User: The target is a DUF2924 domain-containing protein from Xanthomonadaceae.

Target sequence: MRRLKPGTRLLRAWQGKTYTVTVADPGFVYEGKTYGSLSVIAREITGTPWSGPVFFGLKKVASAKAAT

Starting nanobody, numbered sequentially: QVQLVESGGSLVQPGGSLRLSCAASGRTSSLSAMGWFRQAPGKEREFVAAISWNTNVTNYADSAKGRFTLSRDNTKNTVYLQMNSLKPDDTAVYYCAAQIGLTFILNEDFFDYWGQGTQVTVSS

Here is the predicted structure of the unmutated complex.
């Protein structure tokens, strides 16, 4: 995963609600708490396992496009 | 494929005002953000302001807070940068930039689409 600069904000709209994560040094701040990974935050948001980088749009769509 | 067209750059006096526009066209259904960066001669390009398309939250660089206002037309893929109290240090080429995807990432490296730029000159 590409390194994010501390202070970078991620604003993700999902199911009608907005989620904001701030990159810290170390970790990520979400709702006033520091987390070690974006995947933990994504799981808390969705209730299911997610790749944090995918959920927060850090991985580009072109890298592993599912073609049908 | 998103195309961005800036307009509104001009010569203005210190203390003056100017309004920049940027219209997005093409495959705009996946826009996550639109905003403005600027580059002065001999300096690195810097963030000015951006709006999250999905949340309508605006973000401003410290140099822009209190003087610049970013807005969008909800019926169009267009953003406006109202610049007030302009100073010579604001002289730069202003670039419109866009981000696509589900998340607005406030980091230049994640803006994949850029306009050609519009020159703003603040000179006495």
């Amino acid at each position: 995963m590409r390194r994010l600069k501390p202070g970078t904000r991620l604003l993700r709209a999902w199911q009608g609600k907005t989620y904001t994560v701030t990159v810290a040094d170390p970790g990520f701040v979400y709702e006033g708490k520091t987390y070690g990974s974006l995947s933990v935050i994504a799981r808390e948001i969705t209730g299911t396992p997610w790749s944090g980088p995918v959920f927060f749009g850090l991985k580009k769509v072109a890298s592993a496009k599912a073609a049908t | 494929q998103v195309q961005l067209v800036e307009s509104g750059g001009s010569l203005v006096q210190p203390g003056g005002s100017l309004r920049l526009s940027c219209a997005a066209s093409g495959r705009t259904s996946s826009l996550s953000a639109m905003g403005w960066f600027r580059q002065a001669p001999g300096k690195e390009r810097e963030f000015v302001a951006a709006i999250s398309w999905n949340t309508n939250v605006t973000n401003y660089a410290d140099s822009a807070k209190g003087r610049f206002t970013l807005s969008r037309d909800n019926t169009k893929n267009t953003v406006y940068l109202q610049m007030n109290s302009l100073k010579p240090d604001d002289t730069a080429v202003y670039y419109c930039a866009a981000q696509i995807g589900l998340t607005f990432i406030l980091n230049e490296d994640f803006f994949d689409y850029w306009g050609q730029g519009t020159q703003v000159t603040v000179s006495s």

Model: All structures and effects described here come from calculation, with no experimental measurement.

User: What does the binder edit F110→G do in the first round?

Model: It is predicted to impair binding. In the starting design, this CDR3 ring rests against target R2, L4 and L58. Glycine has no side chain to cover that patch, and the variant finds no reliable pose. The starting design stays.

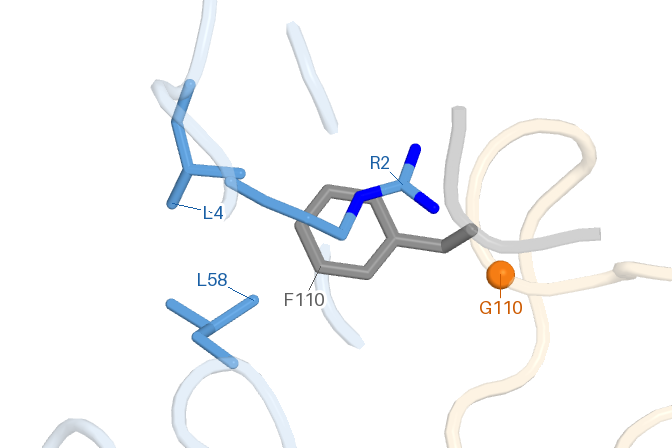
F110→G near target R2, L4 and L58, with the old side chain gray, the new one orange and target residues blue. Here and below, any dashes link polar atoms that lie close in one sampled model; the text goes by what most predictions agree on, which may be fewer bonds.

User: And T55→A, in CDR2?

Model: The calculation favors it, making this the best design so far. Alanine touches target T18 as threonine did, so the hydroxyl seems dispensable. Binder L106 gains contact with target L11, while binder N59 loses its hydrogen bond to target R9 and binder T103 eases away from target R12 and F56. These shifts do not clearly explain the gain.

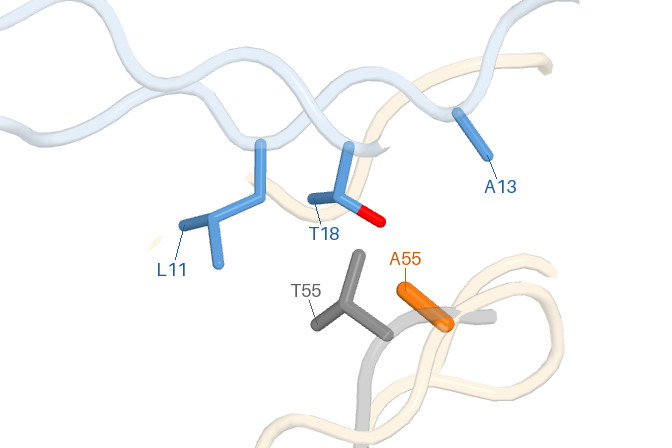
T55→A with target L11, A13 and T18.

User: With A55 carried forward, what about F110→G plus D112→N?

Model: That gives a large predicted loss. Binder F110 lies against target R2 and L4, and binder D112 forms a salt bridge with that same arginine. Removing both ring and charge leaves no credible pose, probably because two ways of holding this target loop go at once.

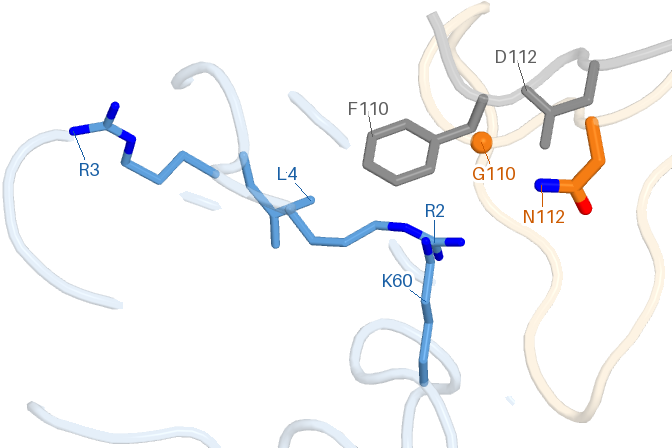
F110→G and D112→N with target R2, R3, L4 and K60.

User: How does F104→Q fare?

Model: It is disfavored by the calculation. Binder F104 pairs backbone to backbone with L11, in a target strand. Glutamine could in principle keep that hydrogen bond, yet its placement is uncertain. A polar side chain may be a poor neighbor for the target's leucine.

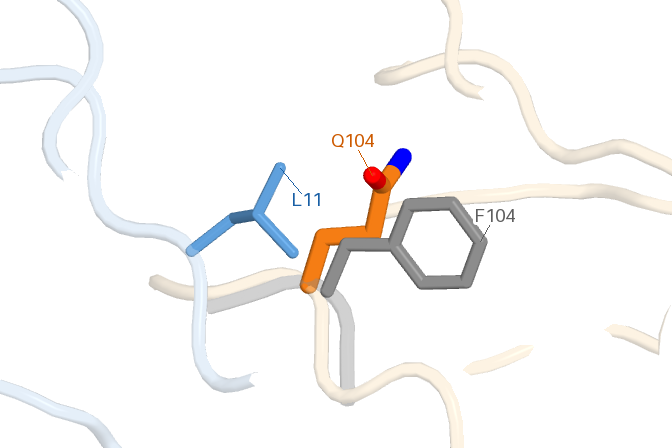
F104→Q beside target L11.

User: What happens with A55→W and L102→F together?

Model: Binding is predicted to weaken. Binder A55 touches target T18, and binder L102 sits against target R12 and G57. With aromatic rings at both sites, no dependable complex emerges. Crowding is plausible, though either edit could be responsible.

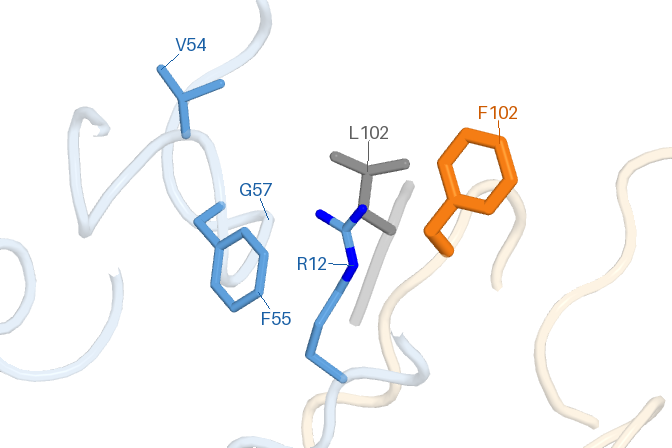
L102→F with target R12, V54, F55 and G57.

User: Next, T103→L with F110→G?

Model: The calculation strongly disfavors the pair, and the binder has no settled position. Binder T103 nestles against target L10 and L11 and hydrogen-bonds to the backbone of target F56. Leucine has no hydroxyl to offer there, while glycine again gives up the ring beside target R2 and L4. Both may contribute.

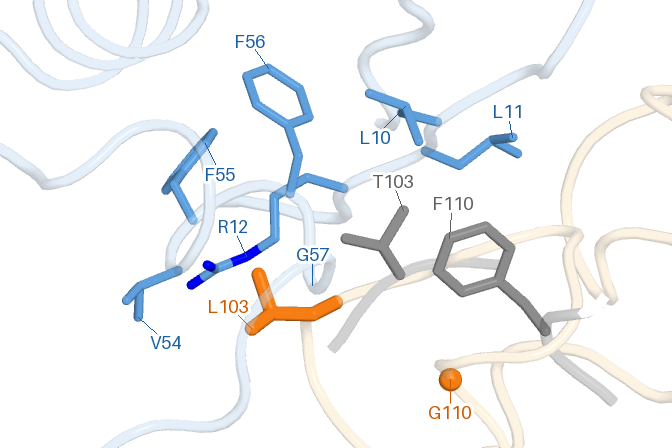
T103→L and F110→G, showing target L10, L11, R12, V54, F55, F56 and G57.

User: And T103→F with I105→N?

Model: This is predicted to impair binding severely. Phenylalanine puts a bulky ring where binder T103 makes its hydrogen bond. Asparagine puts a polar group where binder I105 meets target L10 and L58. Either mismatch could explain why no trustworthy pose remains.

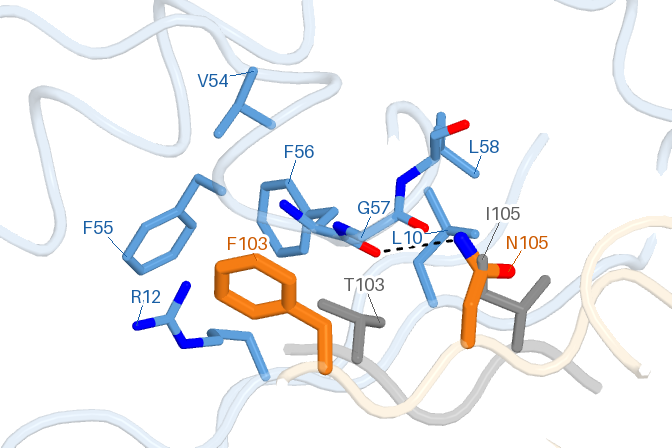
T103→F and I105→N among target L10, R12, V54, F55, F56, G57 and L58.

User: What about L102→G and L106→P?

Model: A large predicted loss follows, with no convincing binding geometry. Binder L106 touches target R9 and L11 and shares a backbone hydrogen bond with R9. Proline lacks a backbone NH and fits strands poorly, so it may break that pairing. Glycine also removes the side chain facing target R12 and G57, and the effects cannot be separated.

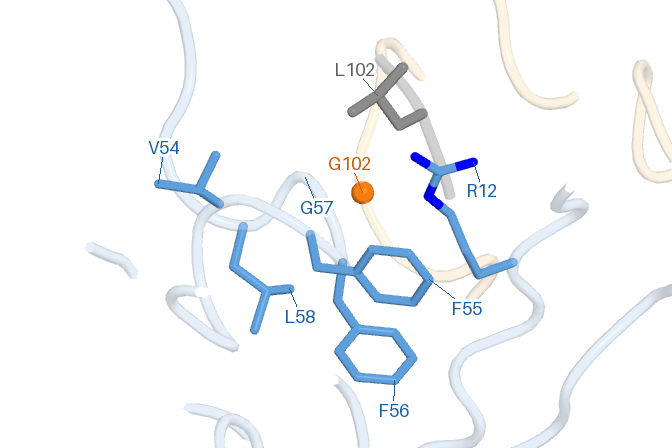
L102→G, overlaid on the earlier design's pose, with target R12, V54, F55, F56, G57 and L58.

User: How does L102→E do alone?

Model: The calculation disfavors it, even though the glutamate forms a salt bridge with target R12. Contact with target G57 disappears and binder A55 leaves target T18, while binder T103 regains target R12 and F56. The charge pair may not repay the cost of pulling a carboxylate out of water and losing leucine's nonpolar surface.

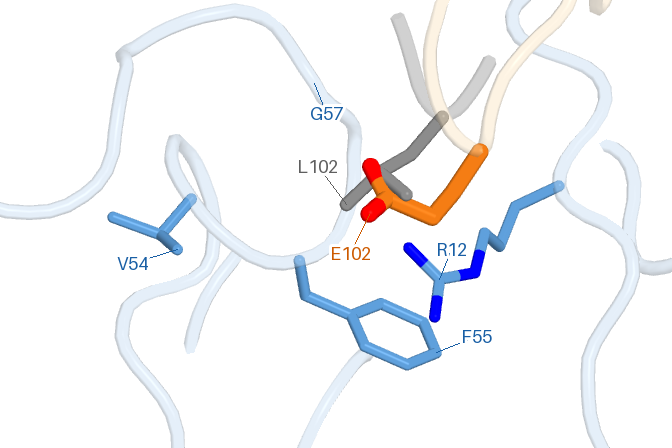
L102→E with target R12, V54, F55 and G57.

User: What does T103→I with L106→R give?

Model: It gives a steep predicted loss and no firm pose. Isoleucine keeps threonine's branched shape but lacks the hydroxyl that can bond to the backbone of target F56. Arginine brings positive charge next to target R9, where leucine made nonpolar contact. Either could be costly.

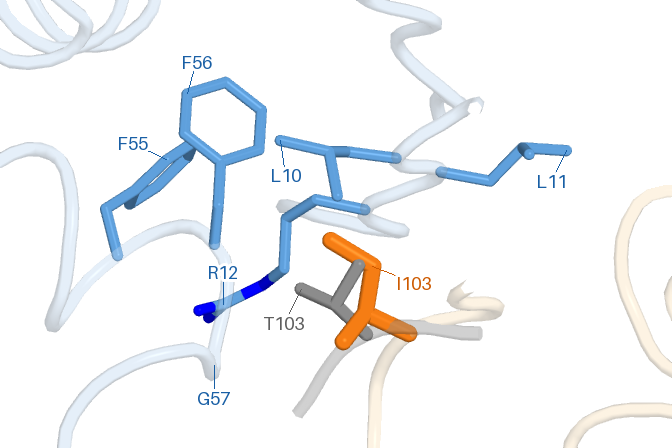
T103→I with target L10, L11, R12, F55, F56 and G57.

User: And D109→A?

Model: It is predicted to impair binding, so the best design so far still carries only T55→A. The backbone hydrogen bond to target R2 survives. Binder A55 loses target T18, and binder T103 picks up target R12 and F56. The contacts give no clear cause, though the aspartate's charge may suit nearby target K5.

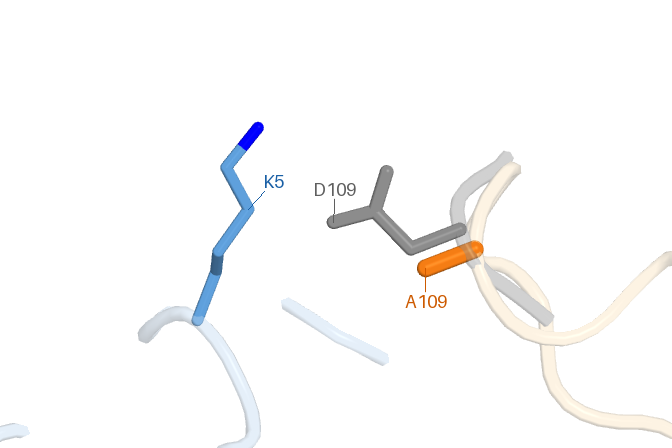
D109→A near target K5.

User: What about F110→L?

Model: It is heavily disfavored by the calculation. Leucine is still hydrophobic, but the ring's contacts with target R2 and L4 give way to an unresolved pose. Since glycine also fares poorly, the site seems to need a broad aromatic face, which suits both an arginine and a leucine.

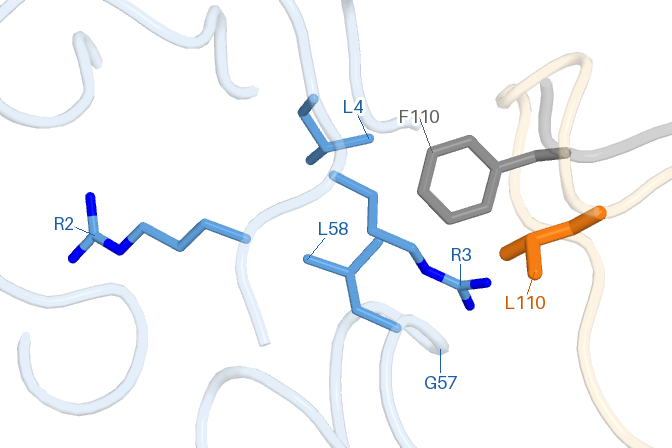
F110→L with target R2, R3, L4, G57 and L58.

User: How do V57→T and L102→I fare together?

Model: They bring a predicted gain and become part of the best design so far. Binder T57 keeps valine's contact with target L11, and binder I102 stays on target R12 but leaves G57. Binder A55 now touches target L11 and trades its nonpolar contact with target T18 for a backbone hydrogen bond. Binder T103 regains target R12, while binder D109 loses its bond to target R2. CDR2 may be better seated, but neither edit can be credited alone.

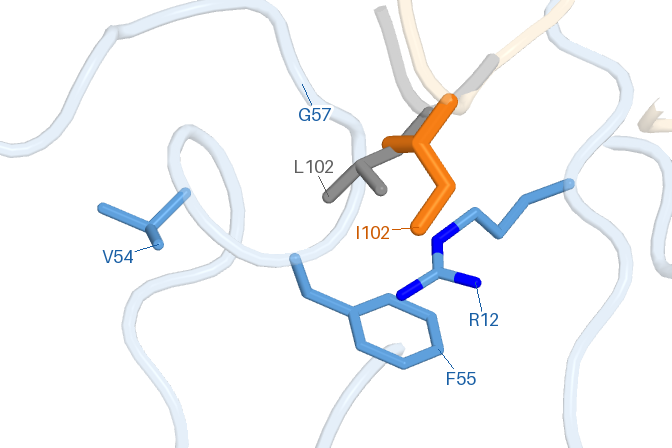
L102→I with target R12, V54, F55 and G57.

User: From there, what does I105→L do?

Model: It is predicted to impair binding sharply. Binder I105 fits against target L10 and L58, and its isomer yields no reliable complex. Shape evidently matters as well as hydrophobicity: branching close to the backbone may fit this spot and help hold CDR3 extended.

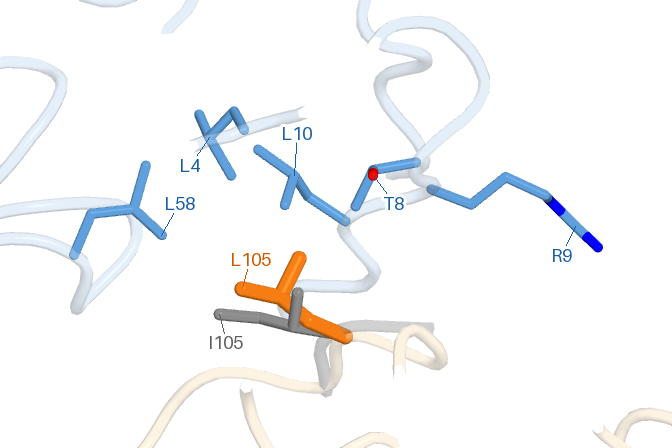
I105→L, overlaid on the earlier design's pose, with target L4, T8, R9, L10 and L58.

User: And F104→I?

Model: The result is a large predicted loss. The backbone bond to target L11 persists, but the side chain no longer reaches that leucine. Binder A55 and T57 lose it too, and A55 loses its bond to target T18. New contacts from binder N59, I102 and D109, to target L11, G57 and R2 respectively, do not compensate. Isoleucine's shape may unsettle the cluster around target L11.

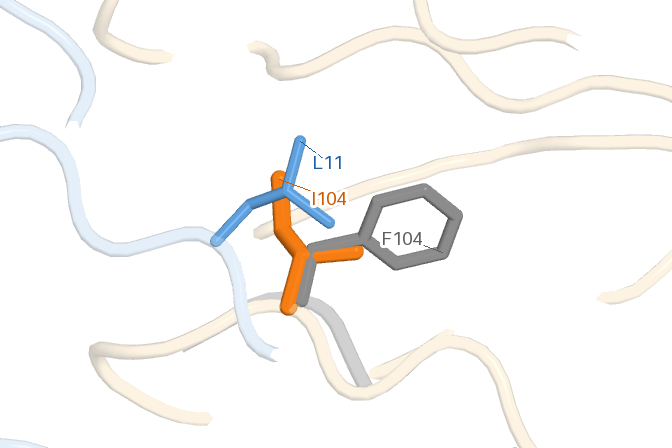
F104→I beside target L11.

User: What about F104→L with L106→I?

Model: The calculation favors this pair, and both edits are kept. Binder L104 retains the backbone bond and side-chain contact with target L11. Binder I106 still pairs with target R9 and touches R9 and L11. Unchanged contacts cannot explain the gain or say which edit supplies it. They do suggest that position 104 needs no ring, provided a nonpolar side chain reaches target L11.

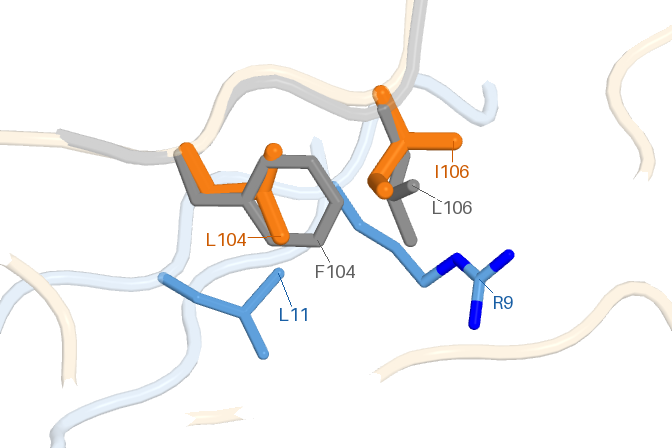
F104→L and L106→I with target R9 and L11.

User: How does N56→L fare?

Model: It is predicted to improve binding, giving a new best design so far. Binder N56 only grazes target T18. Leucine settles against target A13 and makes a backbone hydrogen bond to T18, which binder T57 now touches as well. A nonpolar side chain seems to draw CDR2 closer to these strands.

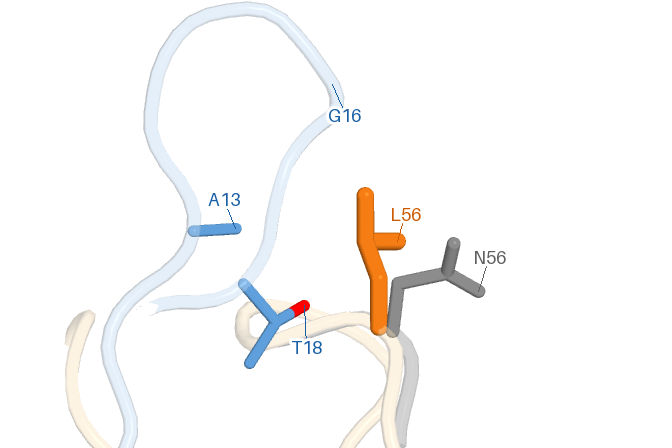
N56→L with target A13, G16 and T18.

User: Which design is best overall?

Model: The one combining T55→A, N56→L, V57→T, L102→I, F104→L and L106→I. The calculation favors it by a wide margin over the start, and its modelled interface is confident.

Final sequence: QVQLVESGGSLVQPGGSLRLSCAASGRTSSLSAMGWFRQAPGKEREFVAAISWNALTTNYADSAKGRFTLSRDNTKNTVYLQMNSLKPDDTAVYYCAAQIGITLIINEDFFDYWGQGTQVTVSS

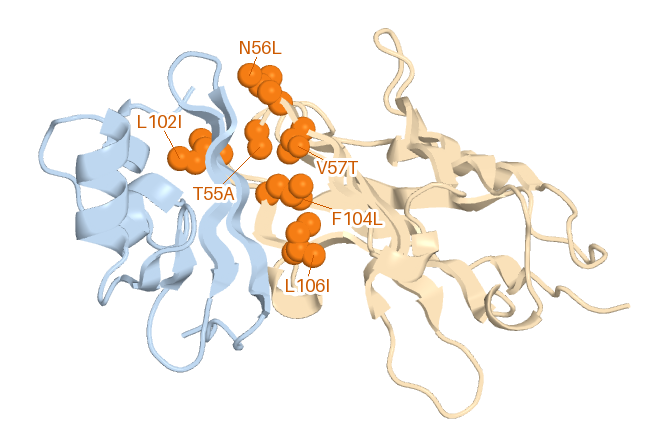
The final complex, with the target pale blue, the binder pale orange and side chains that differ from the start as orange spheres.

User: What does this target want from a binder?

Model: The predictions favor a CDR3 that runs along the target strand, with binder positions 104 and 106 bonding through their backbones to target L11 and R9. Their side chains do best as leucine and isoleucine. Binder I105 supplies the shape for target L10 and L58, and aromatic F110 covers target R2, L4 and L58. Binder 102 suits an aliphatic side chain against target R12. Small, polar T103 bonds to the backbone of target F56, although its replacements appear only in paired edits.

Around that core, binder D109 and D112 form salt bridges with target K5 and R2, while binder N59 and N107 hydrogen-bond to target R9 and T8. In CDR2, the favored set is a small A55, a hydrophobic L56 and a compact T57, facing target L11, A13 and T18.

The predictions argue against shrinking binder 110, putting glutamate at 102, glutamine or isoleucine at 104 or leucine at 105, and removing the acid at 109. Paired edits also cast doubt on rings at binder 55 and 102, larger residues at 103, and proline or arginine at 106.